User: What chemical problem does this site on a DNA-binding protein from the Bacillus cereus group pose for a 75-residue minibinder?

Target: MNIQLEPSDIDVIVETIVGKLYEKLAPQMVELIGDLMQPDELLDKQRVYKEVFNCTATTFEDLYYSRPDFPVFDPGVRPDGSKAKLRFSRKAIEKWIAENGKTRSELF

Starting binder: SAEASLRRLRETLAGYTAAYVDLAREFPVERVRRHFEYFVELVEELAAGVRSPRIREILEEAAREGRRELAALRQ

Predicted starting complex, target first:
């Protein structure tokens, strides 16, 4: 059979591919965007070790905060001379955790 | 027309790659990277299954572009 490809054959194949991309990717994109659209939150130290790491203050300081790249904001001294509390971005810490995570094969 | 459809396919694929790159700039890169890898793998699978050489070439080029961008995100 000697067939010359008609423009409609290519059009149909392209539509099918675009449709498959949408069907496969749309649920994952909705999930990803929903996860990423959560508002950021500024935490005090207690909420960081309790809510993010689920550990004691000593454990947090020894294992995570001690690392020189751990994300923190130090507001310094207020105009009245008192120390402001440290602030921690939840999103920055979650990014830091993800960037420093290892697979099980990397632990061995 | 066939040329318009092929152009649309190229633009659609480039749009997905651009979207993942933009998201990786704003959010934790490892989360975005896993979804981006899934996209690239899907494009590679489609390229392996398509009979049209013109469509396959477009898919293969998009997959190579996606792999290049994924490698750049790990820096």
């Amino acid at each position: 059979m000697n067939i010359q490809l008609e423009p409609s054959d290519i059009d149909v194949i392209v539509e099918t591919i675009v449709g498959k991309l949408y069907e496969k990717l749309a649920p994952q994109m909705v999930e990803l965007i929903g996860d990423l659209m959560q508002p950021d939150e500024l935490l005090d130290k207690q909420r960081v070790y309790k809510e993010v790491f689920n550990c004691t203050a000593t454990t947090f300081e020894d294992l995570y905060y001690s690392r020189p790249d751990f994300p923190v904001f130090d507001p310094g001294v207020r105009p009245d001379g008192s120390k402001a509390k440290l602030r921690f971005s939840r999103k920055a810490i979650e990014k830091w955790i993800a960037e420093n995570g290892k697979t099980r094969s990397e632990l061995f | 027309s066939a040329e318009a459809s092929l152009r649309r396919l190229r633009e659609t694929l480039a749009g997905y790659t651009a979207a993942y790159v933009d998201l990786a700039r704003e959010f934790p890169v490892e989360r975005v990277r896993r979804h981006f890898e899934y996209f690239v793998e899907l494009v590679e699978e489609l390229a392996a299954g398509v009979r049209s050489p013109r469509i396959r070439e477009i898919l293969e080029e998009a997959a190579r572009e996606g792999r290049r961008e994924l490698a750049a995100l790990r820096q």

Advisor: The binder has to cover a long, greasy helical stripe, from target I10 and V14 through L21 and L25 to L36, while accommodating the charged residues along its edges. All structures and binding outcomes here are computed predictions, not measurements.

User: The starting binder is our working design. Its A2 touches target P7 and I10, L6 touches I10, Y16 meets target L21 and L25, and F27 meets target L36. Are A2I, L6F, Y16H and F27Q bad news for binding?

Advisor: Yes, predicted binding is worse, with no reliable pose. Histidine and glutamine may cover those leucines poorly, though no mutation is tested alone.

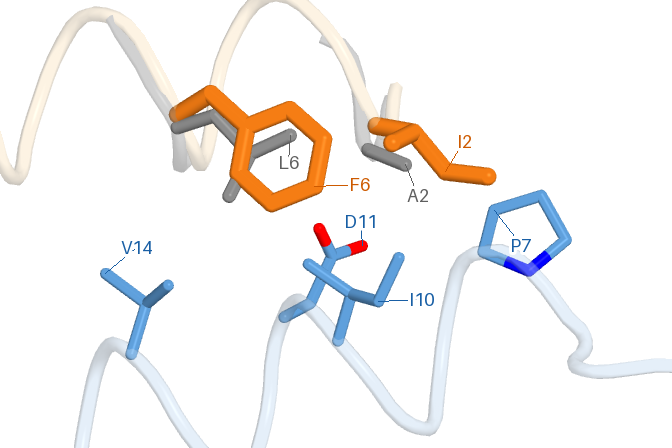
L6F and A2I overlaid on the earlier pose, with old side chains gray, new ones orange, and target P7, I10, D11 and V14 blue. The close-ups each come from a single predicted structure, whose polar contacts are dashed; the discussion ignores those that don't recur across predictions.

User: Binder S5 hydrogen-bonds to target D11 and touches V14, while binder E30 grazes target A98. Which binds more tightly, the S5L, E30F variant or the working design?

Advisor: The working design is predicted to. The variant cannot be placed confidently. Leucine lacks serine's hydrogen-bonding hydroxyl, which may contribute.

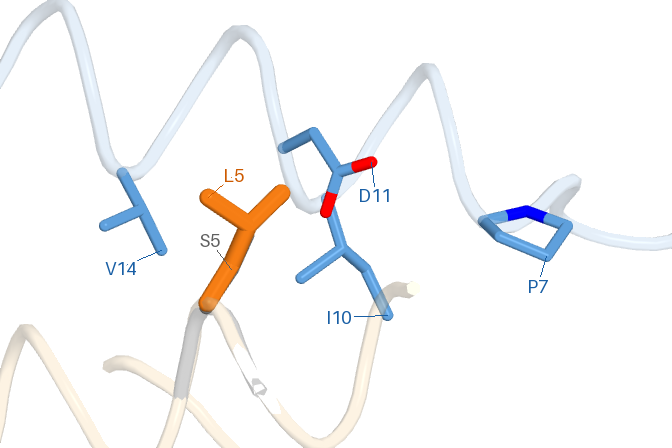
S5L overlaid on the earlier pose, near target I10, D11 and V14.

User: What is the expected outcome of F27Y with E30H, changing the residues beside target L36 and A98?

Advisor: Binding is likely improved, and this becomes the working design. Y27 still rests on target L36, and H30 has no steady partner, so these contacts don't explain the gain.

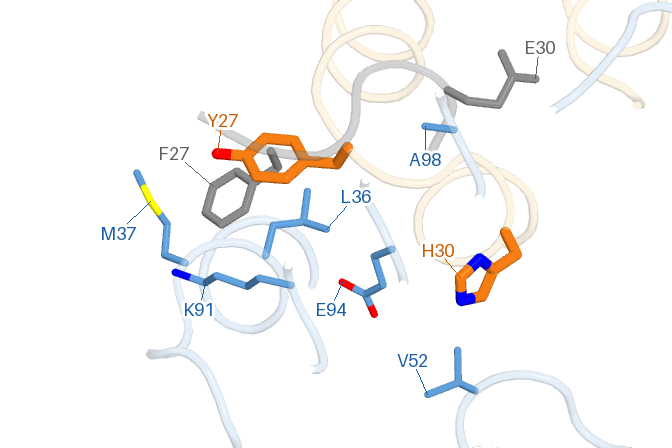
F27Y and E30H with target L36, M37, E94 and A98.

User: Binder A2 touches target P7 and I10 and now makes a backbone hydrogen bond to D11. R8 grazes target E15 and V18, Y27 meets target L36, and R31 skims target L32 and D35. Do A2P, R8L, Y27F and R31S weaken binding?

Advisor: No, predicted binding looks about the same, and the working design stays. P2 touches target I10, F27 reaches target L36 and M37, and L8 and S31 contribute little contact. These positions seem tolerant, unless gains and losses cancel.

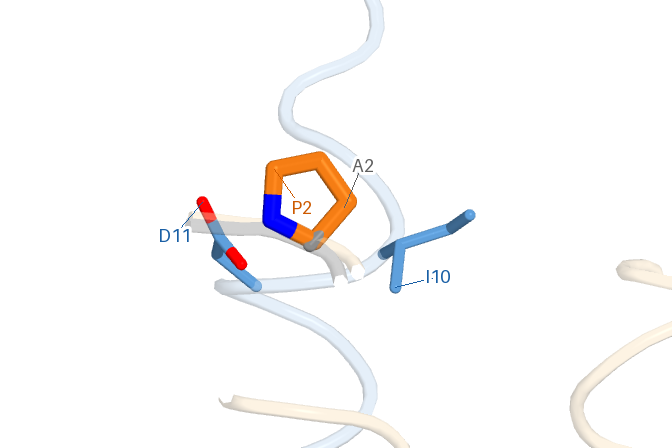
A2P near target I10 and D11, with the old binder overlaid on the new pose.

User: Binder A2 and L6 share target I10, Y20 lies against target M29, and loop residue R51 has no steady partner. Does the A2W, L6W, Y20M, R51I variant lose affinity?

Advisor: Yes, a large loss is predicted, without a dependable pose. Two tryptophans one turn apart could crowd the surface around target I10, though losing the Y20 ring may also matter.

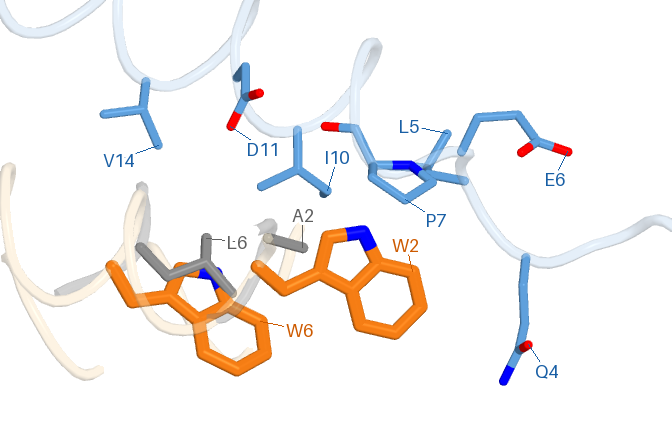
A2W and L6W with target P7, I10, D11 and V14.

User: Are Y16W, L46Q, R51N and I55F bad news? Binder Y16 and L46 share target L21, R51 makes no lasting contact, and I55 on the third helix meets target I10, I13 and V14.

Advisor: Yes, predicted binding is far worse, and no pose is trustworthy. Glutamine puts a polar amide on the greasy stripe, and the larger rings may not fit. Either could contribute.

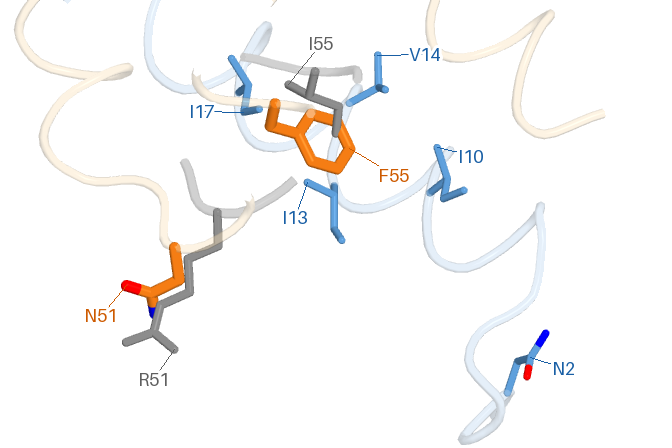
I55F and R51N with target I10, I13, V14 and I17.

User: Binder S1 brushes target D11, and S5 hydrogen-bonds to it. Which binds more tightly, the S1L, S5V variant or the working design?

Advisor: The working design, by a wide predicted margin. The variant has no convincing placement. Replacing both hydroxyls with hydrocarbon plausibly leaves the target's carboxylate short of polar partners.

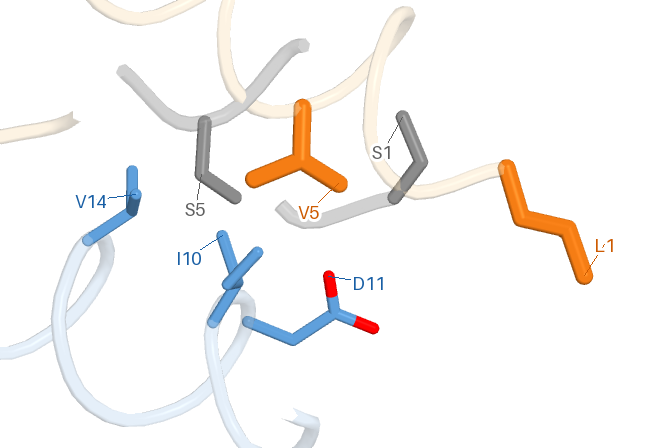
S5V and S1L with target I10, D11 and V14.

User: Binder T12 lightly touches target V18 and L21, while terminal Q75 has no steady contact. What is expected of T12W with Q75E?

Advisor: Binding is likely much impaired, and the pose is unresolved. Light contact need not mean spare room, and tryptophan may simply be too large here.

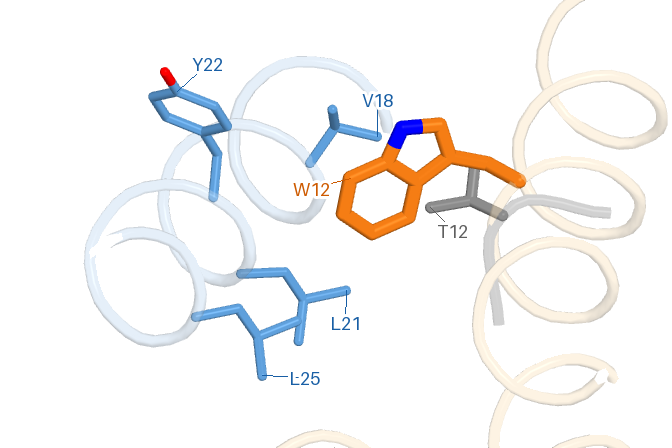
T12W with target V18, L21, Y22 and L25.

User: On the first helix, binder A2 sits against target P7 and I10, and L9 against target V14. Do A2L and L9W weaken binding?

Advisor: Yes, severely in the prediction, with no credible pose. Extra bulk could hold this helix away from the target, although the two effects cannot be separated.

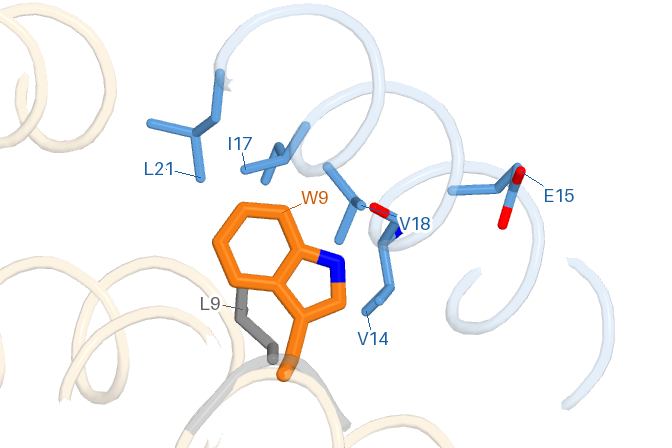
L9W overlaid on the earlier pose, near target V14, I17 and V18.

User: Binder L6 touches target I10, L42 spans target L21, K24 and L25, L46 meets target L21, and A72 has no stable partner. Does the L6Y, L42Q, L46W, A72R variant lose affinity?

Advisor: Yes, computed affinity drops sharply, and placement is uncertain. Three interface leucines become larger or more polar, probably spoiling the close hydrophobic fit.

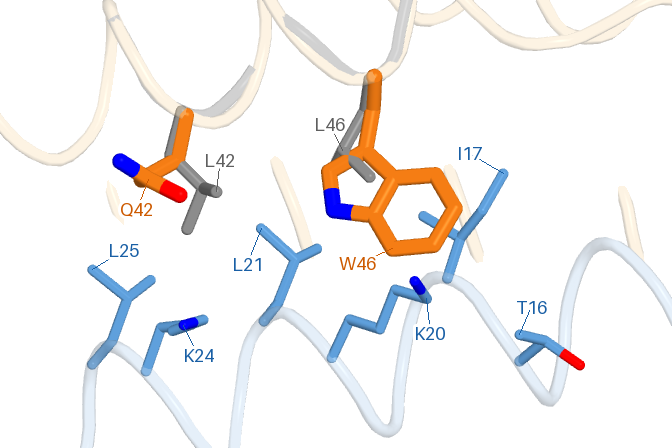
L46W and L42Q overlaid on the earlier pose, near target I17, L21, K24 and L25.

User: Are L23M, L42A, S52A and P53A bad news? Binder L42 covers that same patch, L23 skims target M29, L32 and L36, S52 grazes target L5, and P53 has no regular contact.

Advisor: Yes, modelled binding is far worse. A42 keeps target K24 but loses L21 and L25, while A52 and A53 change little in contact. M23 touches target L32, and binder E45 gains a salt bridge to target K24. Those gains apparently cannot replace the leucine packing, though the changes at 52 and 53 might also disturb the start of the third helix.

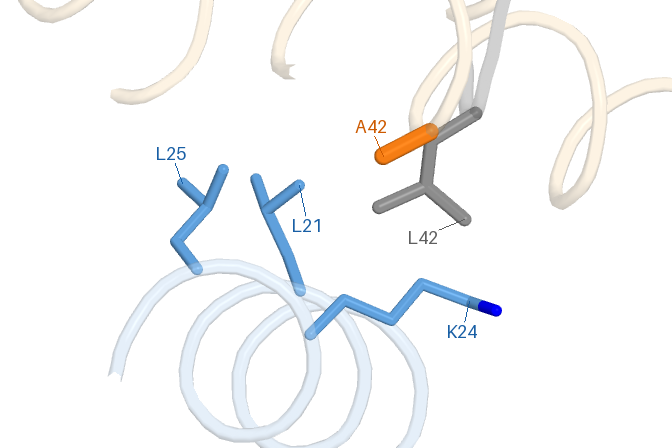
L42A with target L21, K24 and L25.

User: S5R and Q75W replace the serine bonded to target D11 and the unengaged last residue. Which binds more tightly, this variant or the working design?

Advisor: The prediction favors the working design. R5 forms salt bridges with target D11 and E15 and still touches V14, but binder A2 loses its backbone bond to D11. W75 finds no steady partner. A long side chain may fit less well at position 5 despite its complementary charge.

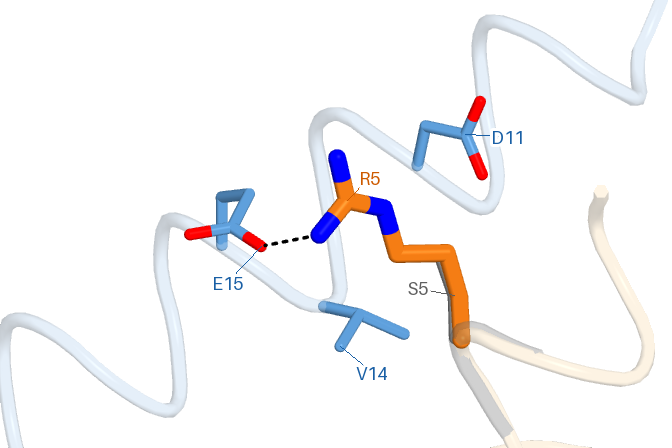
S5R near target D11, V14 and E15, with the old binder overlaid on the new pose.

User: Binder V32 only brushes target L32 and L36. What is expected of V32N together with Q75M at the free end?

Advisor: Binding is likely impaired. N32 grazes target L32, and M75 stays unengaged. Binder Y20 gains a hydrogen bond to target Q28 and L23 settles against target L32 and L36, but binder Y38 loses Q28. These mixed changes give no clear explanation, although asparagine may destabilize the second helix.

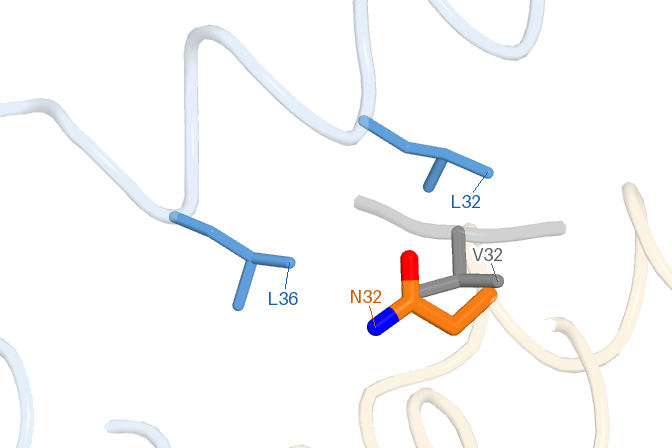
V32N with target L32 and L36.

User: Binder A2 contacts target P7, I10 and D11, A19 grazes target M29, E26 has no steady partner, and R31 skims target L32 and D35. Do A2P, A19V, E26R and R31L weaken binding?

Advisor: No, they are predicted to strengthen it, and all four enter the working design. V19 packs against target M29, L31 against target L36 and P2 against target I10, while R26 stays free. Binder Y20 also gains target L32, H30 reaches target K95, and R34 forms a salt bridge with target D35. Fuller coverage of this end of the stripe is a plausible reason, but no single mutation can take the credit.

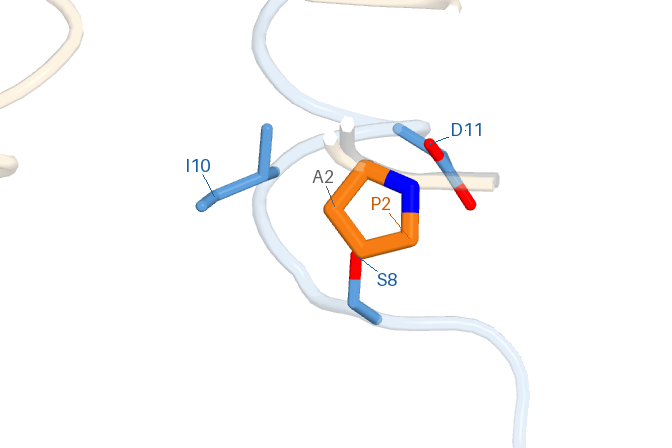
A2P near target S8, I10 and D11, with the old binder overlaid on the new pose.

User: Binder R8 now forms a salt bridge with target E15, L31 touches target L36, Y38 meets target L25 and Q28, and F39 shares L25. Does the R8F, L31Y, Y38L, F39M variant lose affinity?

Advisor: Yes, predicted affinity falls. F8 trades the salt bridge for target V18, and Y31 touches target D35 and L36 and hydrogen-bonds to E94. M39 keeps target L25, but L38 loses it. Binder R34 also loses its bridge to target D35, H35 its hydrogen bond to target Q28, and I55 its contact with target I10. The losses seem to outweigh the additions.

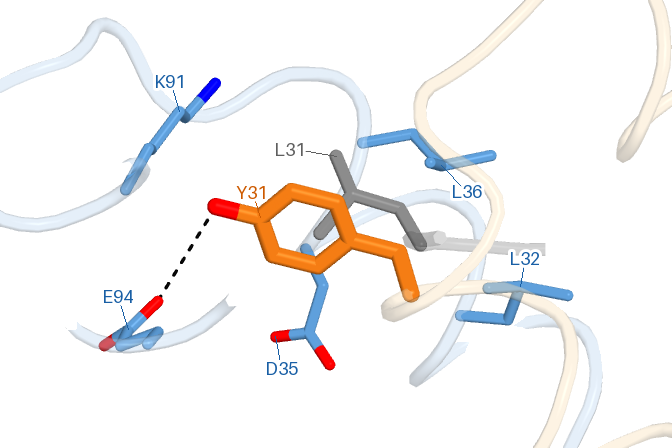
L31Y with target L32, D35, L36 and E94.

User: Binder P2 touches target I10, which R54 also grazes. H30 meets target K95, and R34 pairs with target E31 and D35. Are P2N, H30E, R34E and R54E bad news?

Advisor: Yes, predicted binding is far worse, with no reliable pose. Reversing the charge at 34 would put an acid beside two target acids, so repulsion is a likely contributor.

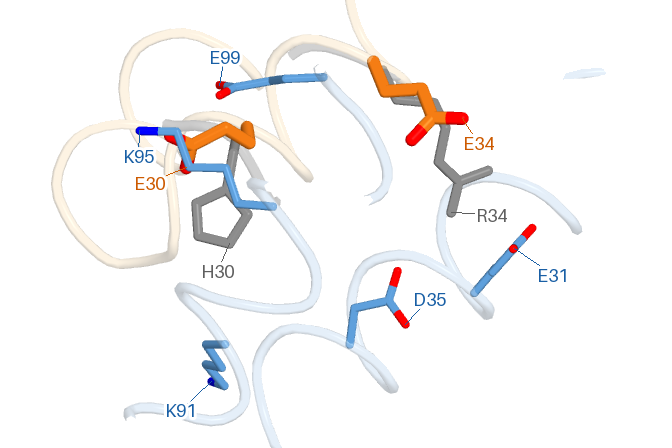
H30E and R34E overlaid on the earlier pose, near target E31, D35, K91 and K95.

User: Which design is best overall?

Advisor: The one carrying A2P, A19V, E26R, F27Y, E30H and R31L. It is predicted to bind far better than the start, with moderate confidence in the modelled interface.

Final binder: SPEASLRRLRETLAGYTAVYVDLARRYPVHLVRRHFEYFVELVEELAAGVRSPRIREILEEAAREGRRELAALRQ

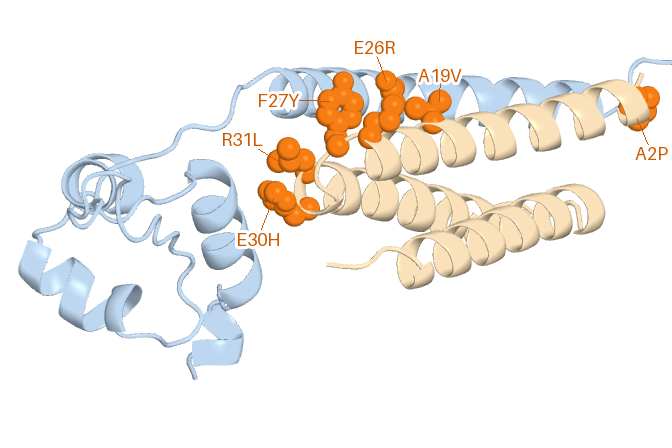
The final complex, with the target pale blue, the binder pale orange, and side chains that differ from the start as orange spheres.

User: What does this target want from a binder?

Advisor: The predictions favor continuous, closely fitted hydrophobic coverage. Aliphatic binder L6, L9, I55 and L59 cover target I10 through I17. Binder L42 and L46, with aromatic Y16, Y38 and F39, cover target L21 and L25. Binder V19, Y20, L23, Y27 and L31 extend that surface over target M29, L32 and L36.

Along the edges, they favor matched polar partners: a small hydrogen-bonding serine at binder position 5 for target D11, arginine at 8 for target E15, arginine at 34 for target E31 and D35, and histidine at 35 for target Q28.

They disfavor designs with bulky rings at 6, 9, 12, 46 or 55, small or polar replacements for L42, loss of the serine at 5, or an acid at 34. Because every design changes several residues together, these preferences remain inferences.